Designing a Minibinder Against Bacterial Polynucleotide Kinase

A glutamate just past the end of a helix gives this binding site its character: it is an acidic side chain with small and nonpolar residues close by. It belongs to a bacterial polynucleotide kinase, whose sequence (possibly one domain of the protein) is: MEKTFAIDFDGVIHAYSRGWQASGDIYDKPIPGAREAMANLVSQGFQVAILTARLNPKFDDAPEQKKKIITWLAENEFAEGVHYHEVTNNKPSAIAYIDDRAVRFTNWDQTNEVLHDLVNKGGY

That glutamate is E77. Before it, the target helix offers I70, T71, A74 and E75; after it, a loop runs through F78, A79, E80, G81, V82 and H83 to H85. R35 and Q47 lie at the edges. The site therefore mixes small nonpolar surface with several acids.

The binder is a 65-residue minibinder, and it starts as: NTDDLTPKERRVAAILYFSELYAEQRAANGGKLPTKEQQEEIKRIVYDRYYKGHPDEDTFRRIFN

Computed backbone of the complex, before any changes:
């Protein structure tokens, strides 16, 4: 059984400094270190899945978004089989999920404090 | 024909072709990842198409090895 890391695209691989753009364009540079880190995981025998909400099928442009992501990856020298194995919106069974929006879970007391701050300070 | 590609166009085309061949091999394997031997064959095919006889051979090695 191969072990998988799930890595978010925007804000983790793609810098995404200006947030969502109206056309869904992928407009930014890779985050420094991402390509090397992903290649190192693959070279050690792990699978790397790029897990992204851009591909949610409820969005009409999901197939176009997959093409945009794959093209952007190639333009930035990420190759399937070398740096990653799939681009998906299906959460895989993974050793870890690398995501800039994640809350690191330890217990619900700590988590509730983080959630309180996000709800009251983040303008949601 | 690949002779007129800029270096950037060449590497993007090579990576996309590699991905196409990789996906075809994965499908032929019933969804299992290509073996090391199969991956080396895919690399050779991509090298022969885009990099054999071109000055950018180091770029191929950097990306695929």
């Amino acid at each position: 059984m191969e072990k998988t890391f799930a890595i978010d695209f925007d804000g983790v691989i793609h810098a995404y400094s200006r947030g969502w753009q109206a056309s869904g364009d992928i407009y930014d540079k890779p985050i420094p270190g991402a390509r090397e880190a992903m290649a190192n995981l693959v070279s050690q025998g792990f699978q790397v899945a790029i897990l992204t909400a851009r591909l949610n099928p409820k969005f009409d442009d999901a197939p176009e978004q997959k093409k945009k992501i794959i093209t952007w990856l190639a333009e930035n020298e990420f190759a399937e089989g070398v740096h990653y194995h799939e681009v998906t919106n299906n959460k895989p069974s993974a050793i870890a999920y690398i995501d800039d929006r994640a809350v690191r879970f330890t217990n619900w007391d700590q988590t509730n404090e983080v959630l309180h701050d996000l709800v009251n300070k983040g303008g949601y | 024909n690949t002779d007129d590609l800029t270096p950037k166009e060449r590497r993007v085309a090579a990576i996309l072709y590699f991905s196409e061949l990789y996906a075809e091999q994965r499908a032929a394997n019933g969804g299992k990842l290509p073996t090391k031997e199969q991956q080396e064959e895919i690399k050779r095919i991509v090298y022969d198409r885009y990099y054999k006889g071109h000055p950018d051979e180091d770029t191929f090695r950097r990306i695929f090895n």

Its first helix supplies most of the interface. V12, I15 and L16 lie against A74, R11 and I15 reach E77, and S19 and Y22 meet E80. From the third helix, R62 forms a salt bridge with E77, and I63 rests on the same residue. L33, in a loop, touches Q47 and H85.

Nothing here has been tested at the bench: the structures, and every effect on binding, are a model's predictions. Each candidate alters the template, the best design so far, and replaces it only by scoring better.

1. The first candidate carries L16->E. L16 is on the binder's first helix, where its nonpolar side chain lies against A74 of the target. The candidate scores below the template, which stays in place. The model gives no reliable placement for E16, so its contacts cannot be read. A likely reason for the loss is that a charged side chain is a poor match for the nonpolar surface of A74.

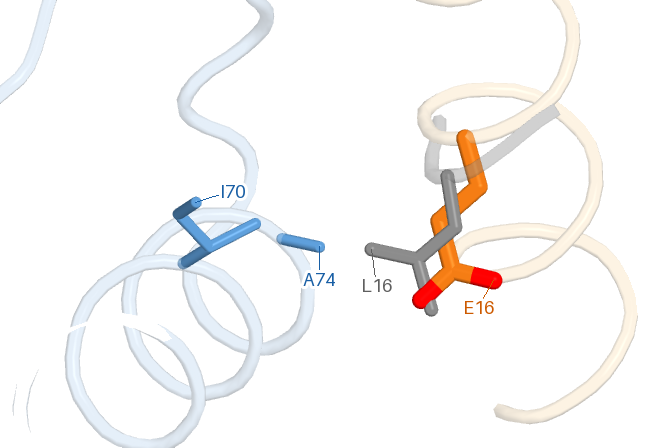
Close-up of L16->E, with the old side chain gray, the new one orange, and target residues I70 and A74 blue. Only one of the repeated predictions is pictured each time, with dashes for its possible hydrogen bonds; the text goes by what most predictions agree on, which may be fewer bonds.

2. Next comes R11->A, also on the first helix. R11 lies along E77 and forms a salt bridge with it. The substitution is predicted to be helpful, and the candidate becomes the template. A11 has no lasting contact with the target, while the side chain of Q39, on the second helix, gains a hydrogen bond to the backbone of G81. Perhaps R11 is dispensable because R62 also pairs with E77 in the starting design.

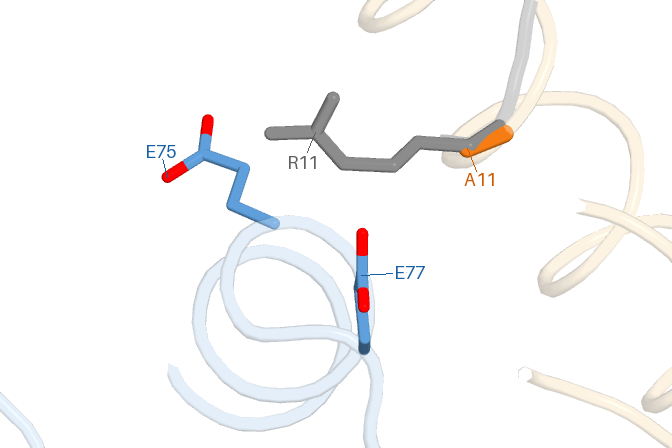
Close-up of R11->A, with target residues E75 and E77.

3. This candidate combines two substitutions, L16->A on the first helix and F64->M on the third. L16 covers A74, while F64 only grazes A79 and V82. The pair is predicted to bind much more weakly, so the template is unchanged. Neither new side chain is placed with confidence. Both changes remove nonpolar bulk or an aromatic ring, which may be the cause, but the candidate cannot show which one matters more.

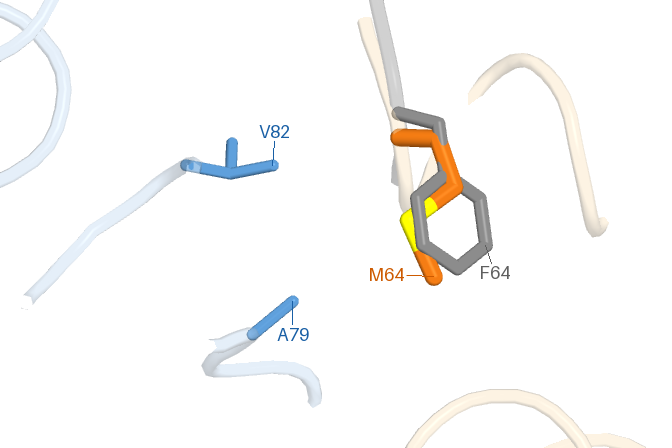
Close-up of F64->M, with target residues A79 and V82.

4. Position 16 is changed again, alone this time, by L16->M. The leucine being replaced still rests on A74. Predicted binding is stronger, and M16 enters the template. The methionine touches I70 as well as A74. Its longer, unbranched side chain probably lets it cover more of the nonpolar surface while staying nonpolar itself.

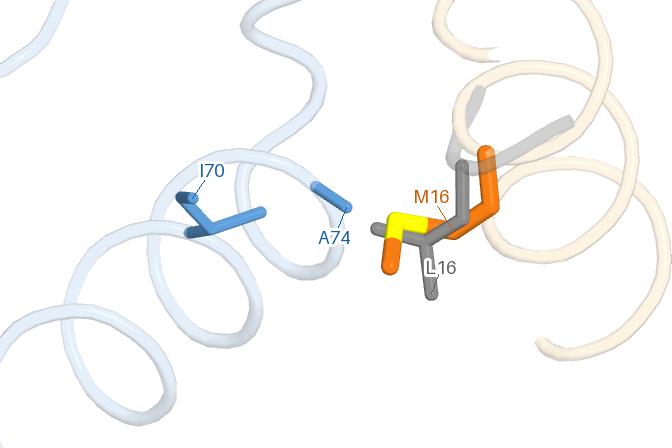
Close-up of L16->M, with target residues I70 and A74.

5. D48->N swaps an acid for its neutral amide on the second helix. D48 has no lasting contact with the target. The substitution is predicted to be harmless, with a score about level with the template, which is kept. N48 makes no lasting contact either, so a change of charge here probably has little at the interface to act on.

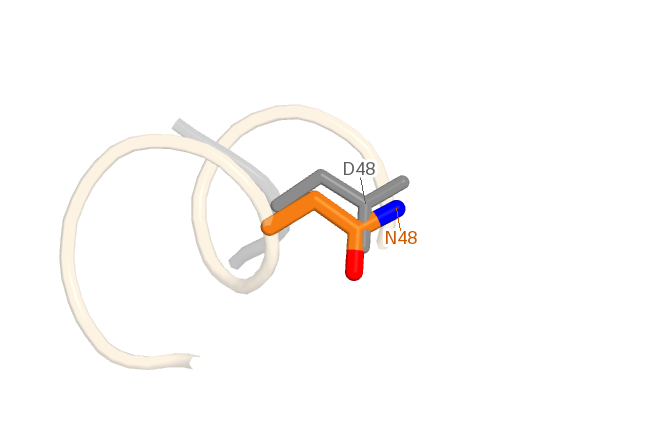
Close-up of D48->N, with no target residue near enough to be drawn.

6. Y22->F removes a single hydroxyl group from the first helix. Y22 lies against E80, G81 and H85. The candidate scores neither clearly above nor clearly below the template, so the tyrosine stays. F22 keeps its contacts with G81 and H85 but loses the one with E80. The aromatic ring, common to both residues, probably does most of the work.

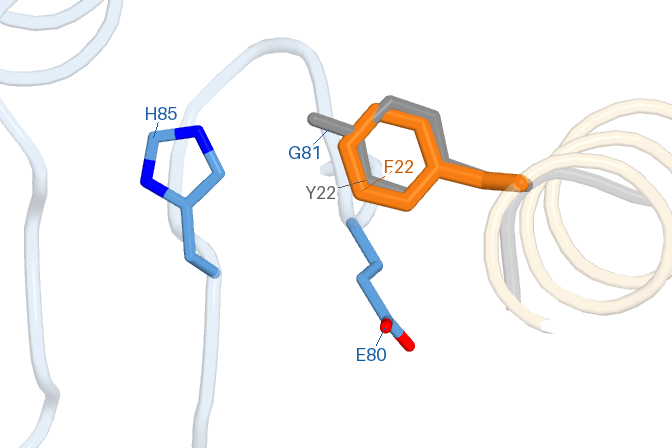
Close-up of Y22->F, with target residues E80, G81 and H85.

7. Two substitutions arrive together: S19->A on the first helix and T59->I on the third. S19 makes a hydrogen bond to E80, and T59 comes only marginally close to E77. The pair is computed to be favorable, and both changes are carried forward. A19 gives up the hydrogen bond but still rests on E80, and I59 remains at the margin of E77. Elsewhere, F64 now meets V82, while M16 loses A74 and Y22 loses E80. Both substitutions make the binder less polar, which may help, but their effects cannot be separated.

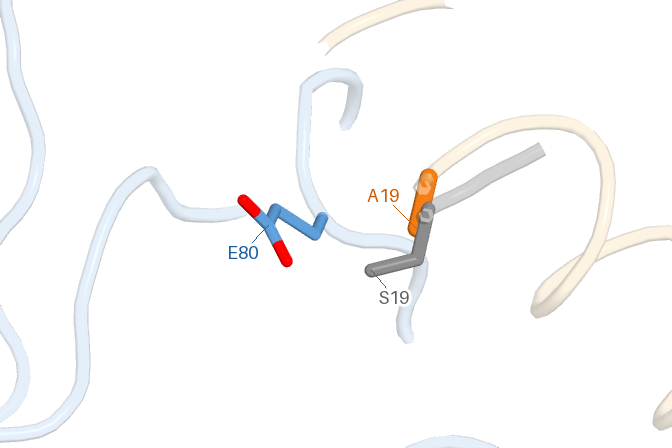
Close-up of S19->A, with target residue E80.

8. V12->A trims a side chain in the middle of the first helix's contact face. V12 covers A74 and E75. The substitution is predicted to be strongly harmful, and V12 is retained. A12 is left with only a slight touch on A74, and K8 loses its contact with E75. M16 regains A74, and F18 and Y22 reach E80, yet these gains do not make up the difference. Alanine is probably too small to fill the space that valine occupies.

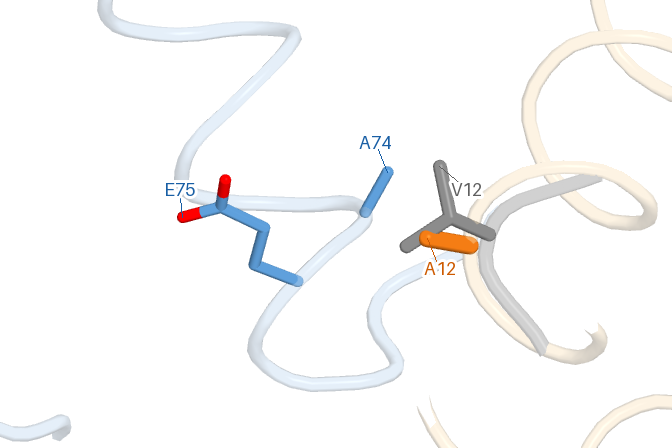
Close-up of V12->A, with target residues A74 and E75.

9. I63->Q moves attention to the third helix, where I63 lies against E77. The candidate scores far below the template and is set aside. No trustworthy position is predicted for Q63. The likeliest explanation is the replacement of a nonpolar side chain by a polar one.

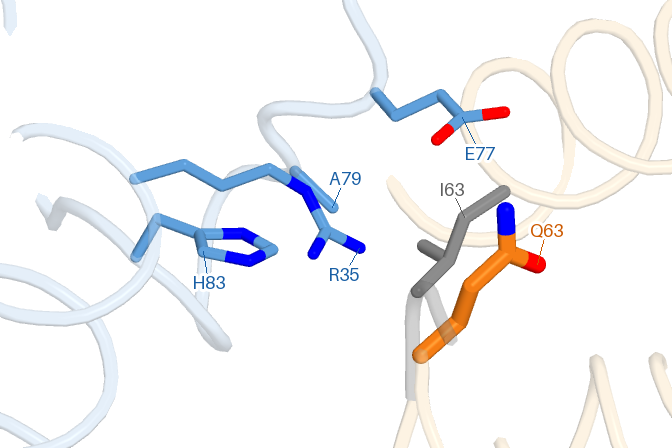
Close-up of I63->Q, with target residues R35, E77, A79 and H83.

10. Here K8->R and I15->L are made together, both on the first helix. K8 rests on E75, and I15 spans A74, E77, F78 and A79. Predicted binding is much weaker, and the template keeps both original residues. Neither R8 nor L15 is confidently positioned. Each substitution is conservative, one keeping the positive charge and the other the nonpolar character, so simple chemistry does not explain the size of the loss, nor can it be assigned to either change.

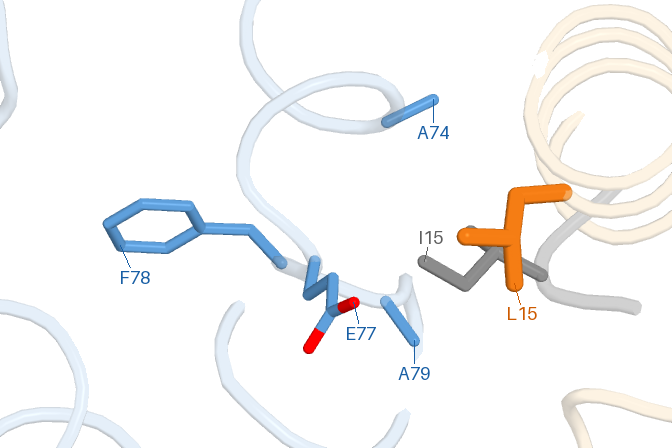
Close-up of I15->L, with target residues A74, E77, F78 and A79.

11. V12->R puts a long, positively charged side chain where V12 contacts A74 and E75. The substitution is computed to be highly unfavorable, and valine remains. R12 does form a salt bridge with E75, but it loses A74. K8 also leaves E75 and F64 leaves V82, although M16 gains A74 and Y22 gains E80. It seems that a new charge pair cannot repay the loss of a compact nonpolar side chain here.

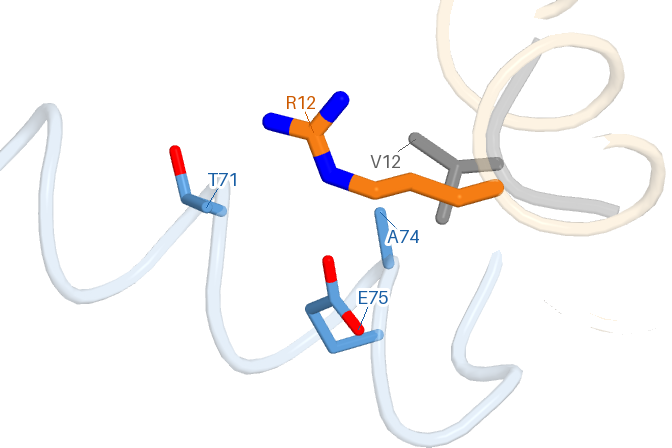
Close-up of V12->R, with target residues T71, A74 and E75.

12. I63->L exchanges one nonpolar side chain for another of the same size at the position that rests on E77. It is predicted to bind far more weakly than the template, which is not changed. L63 has no dependable placement, so the contacts do not explain the result. Since size and polarity are matched, the different branching of the two side chains may be what matters.

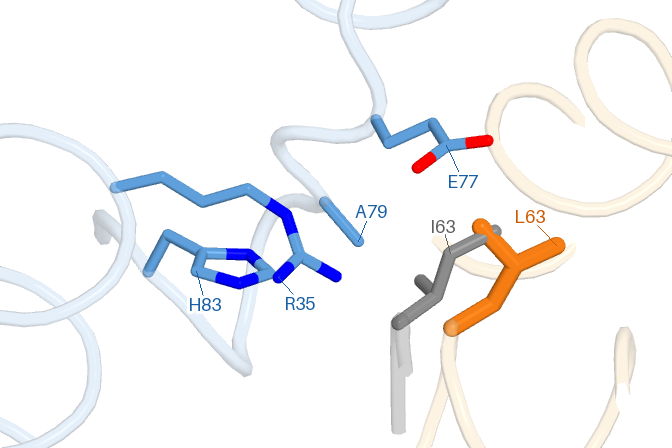
Close-up of I63->L, with target residues R35, E77, A79 and H83.

13. M16->Y introduces an aromatic ring on the first helix, in place of a methionine that touches I70. The candidate scores above the template and takes over that role. Y16 lies against A74 instead of I70, and I15 loses its contact with F78. A broad aromatic side chain may simply cover the small A74 better.

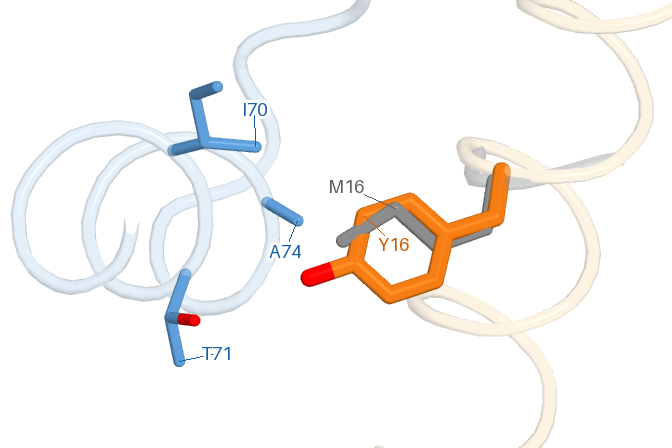
Close-up of M16->Y, with target residues I70, T71 and A74.

14. I15->V shortens a first-helix side chain that contacts A74, E77 and A79. The substitution is predicted to be harmful, and isoleucine stays. V15 still reaches A74 and A79 but no longer E77. Valine is one carbon smaller, which probably accounts for the lost contact.

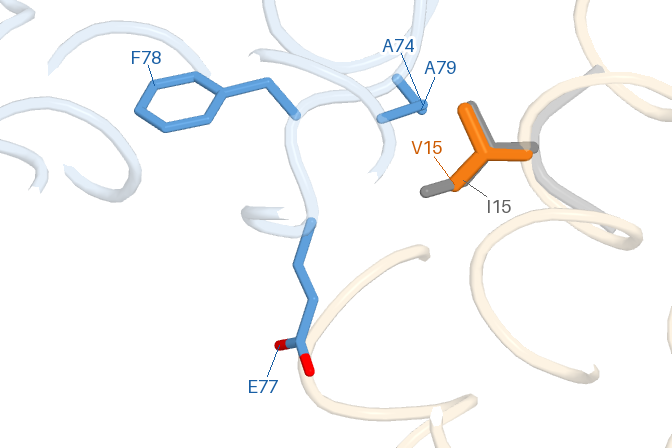
Close-up of I15->V, with target residues A74, E77, F78 and A79.

15. A23->S adds a hydroxyl group to the first helix at a residue with no lasting target contact. Predicted binding is essentially unchanged, and A23 is kept. S23 finds no steady partner on the target. The backbone hydrogen bond from R62 to R35 disappears, apparently at little cost.

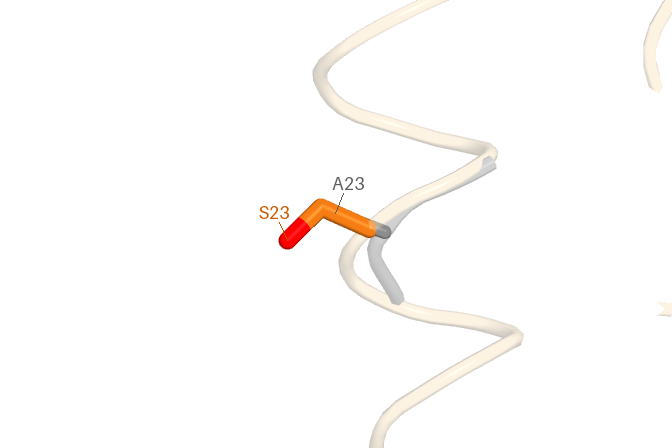
Close-up of A23->S, with no target residue near enough to be drawn.

16. Q39->T shortens a polar side chain on the second helix. In the present template, Q39 has no steady contact with the target. The substitution is computed to be neutral, and the template stands. T39 is equally without contact, which fits a position that contributes little directly.

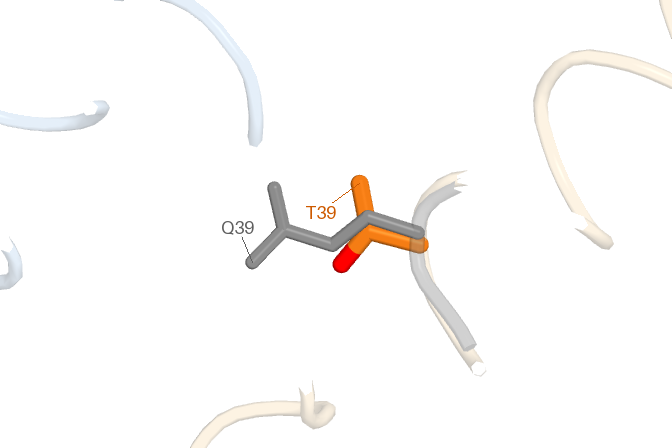
Close-up of Q39->T, with no target residue near enough to be drawn.

17. I63->K places a positive charge where I63 lies against the acidic E77. The candidate scores far below the template, and I63 holds its place. K63 is not placed with any confidence, so no salt bridge can be claimed. Opposite charge nearby is evidently not enough, probably because the lysine gives up isoleucine's compact nonpolar character.

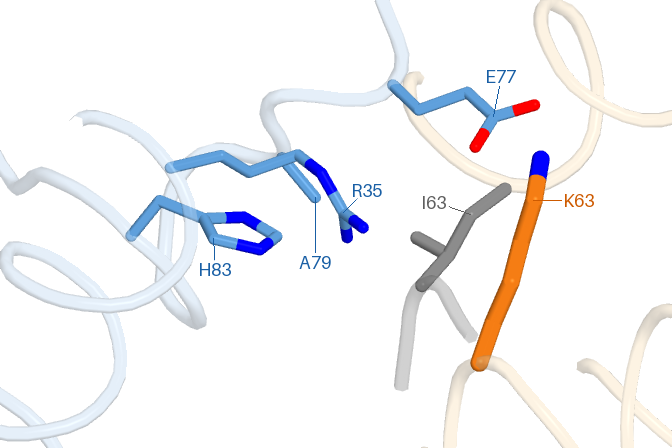
Close-up of I63->K, laid onto the earlier design's pose, with target residues R35, E77, A79 and H83.

18. K32->R keeps the positive charge in the loop before L33. K32 has no lasting contact with the target. The change is predicted to make no real difference, and lysine is retained. R32 comes just within reach of E2 of the target, and the backbone of L33 gains a hydrogen bond to the same residue. With charge unchanged and the new side-chain contact so slight, a small effect is unsurprising.

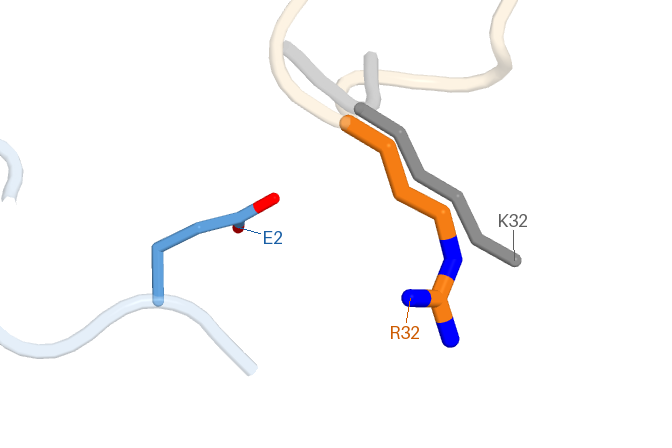
Close-up of K32->R, with target residue E2.

The best design is therefore the template established by M16->Y. It differs from the starting design by R11->A, L16->Y, S19->A and T59->I, and it is predicted to bind far more tightly. Its sequence is: NTDDLTPKERAVAAIYYFAELYAEQRAANGGKLPTKEQQEEIKRIVYDRYYKGHPDEDIFRRIFN

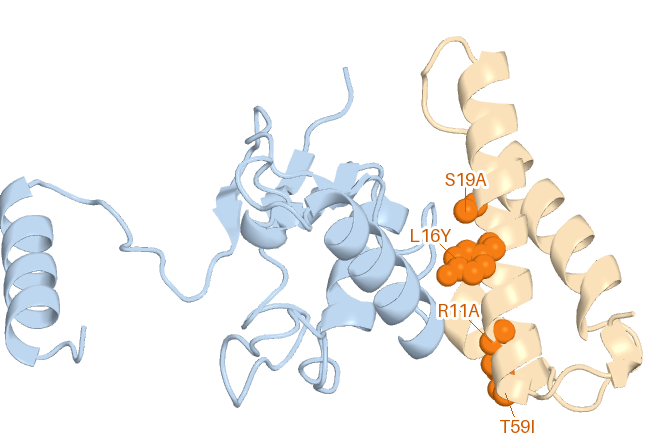
The whole complex, with the target pale blue, the binder pale orange, and the side chains that differ from the start shown as orange spheres.

What does this target want from a binder? The predictions favor a largely nonpolar first helix laid over A74 and its neighbors. Position 12 needs a compact nonpolar side chain: valine outperforms both the smaller alanine and the charged arginine, even though arginine gains a salt bridge with E75. Position 15 favors isoleucine. Valine is weaker there, while leucine was tried only alongside K8->R and remains unresolved. Position 16 rewards nonpolar reach and then an aromatic ring, with methionine improving on leucine and tyrosine on methionine; glutamate is unfavorable.

On the third helix, position 63 is the most exacting. Isoleucine beside E77 is strongly preferred to glutamine, lysine and even leucine, so polarity and shape both seem to count. F64, which meets V82, is probably worth keeping, but its only test was combined with L16->A. R62 keeps its salt bridge with E77 in the best design, though it was never varied.

At position 22 an aromatic ring appears sufficient, since tyrosine and phenylalanine score alike. Alanine is favored at position 11, and it is acceptable at position 19 in the company of T59->I. Positions 23, 32, 39 and 48 tolerate the modest changes tried.

The main thing to avoid is trading well-fitted nonpolar contact for charge. The acids E75 and E77 invite positive partners, but the predictions favor such a partner only where it does not displace a side chain like V12 or I63.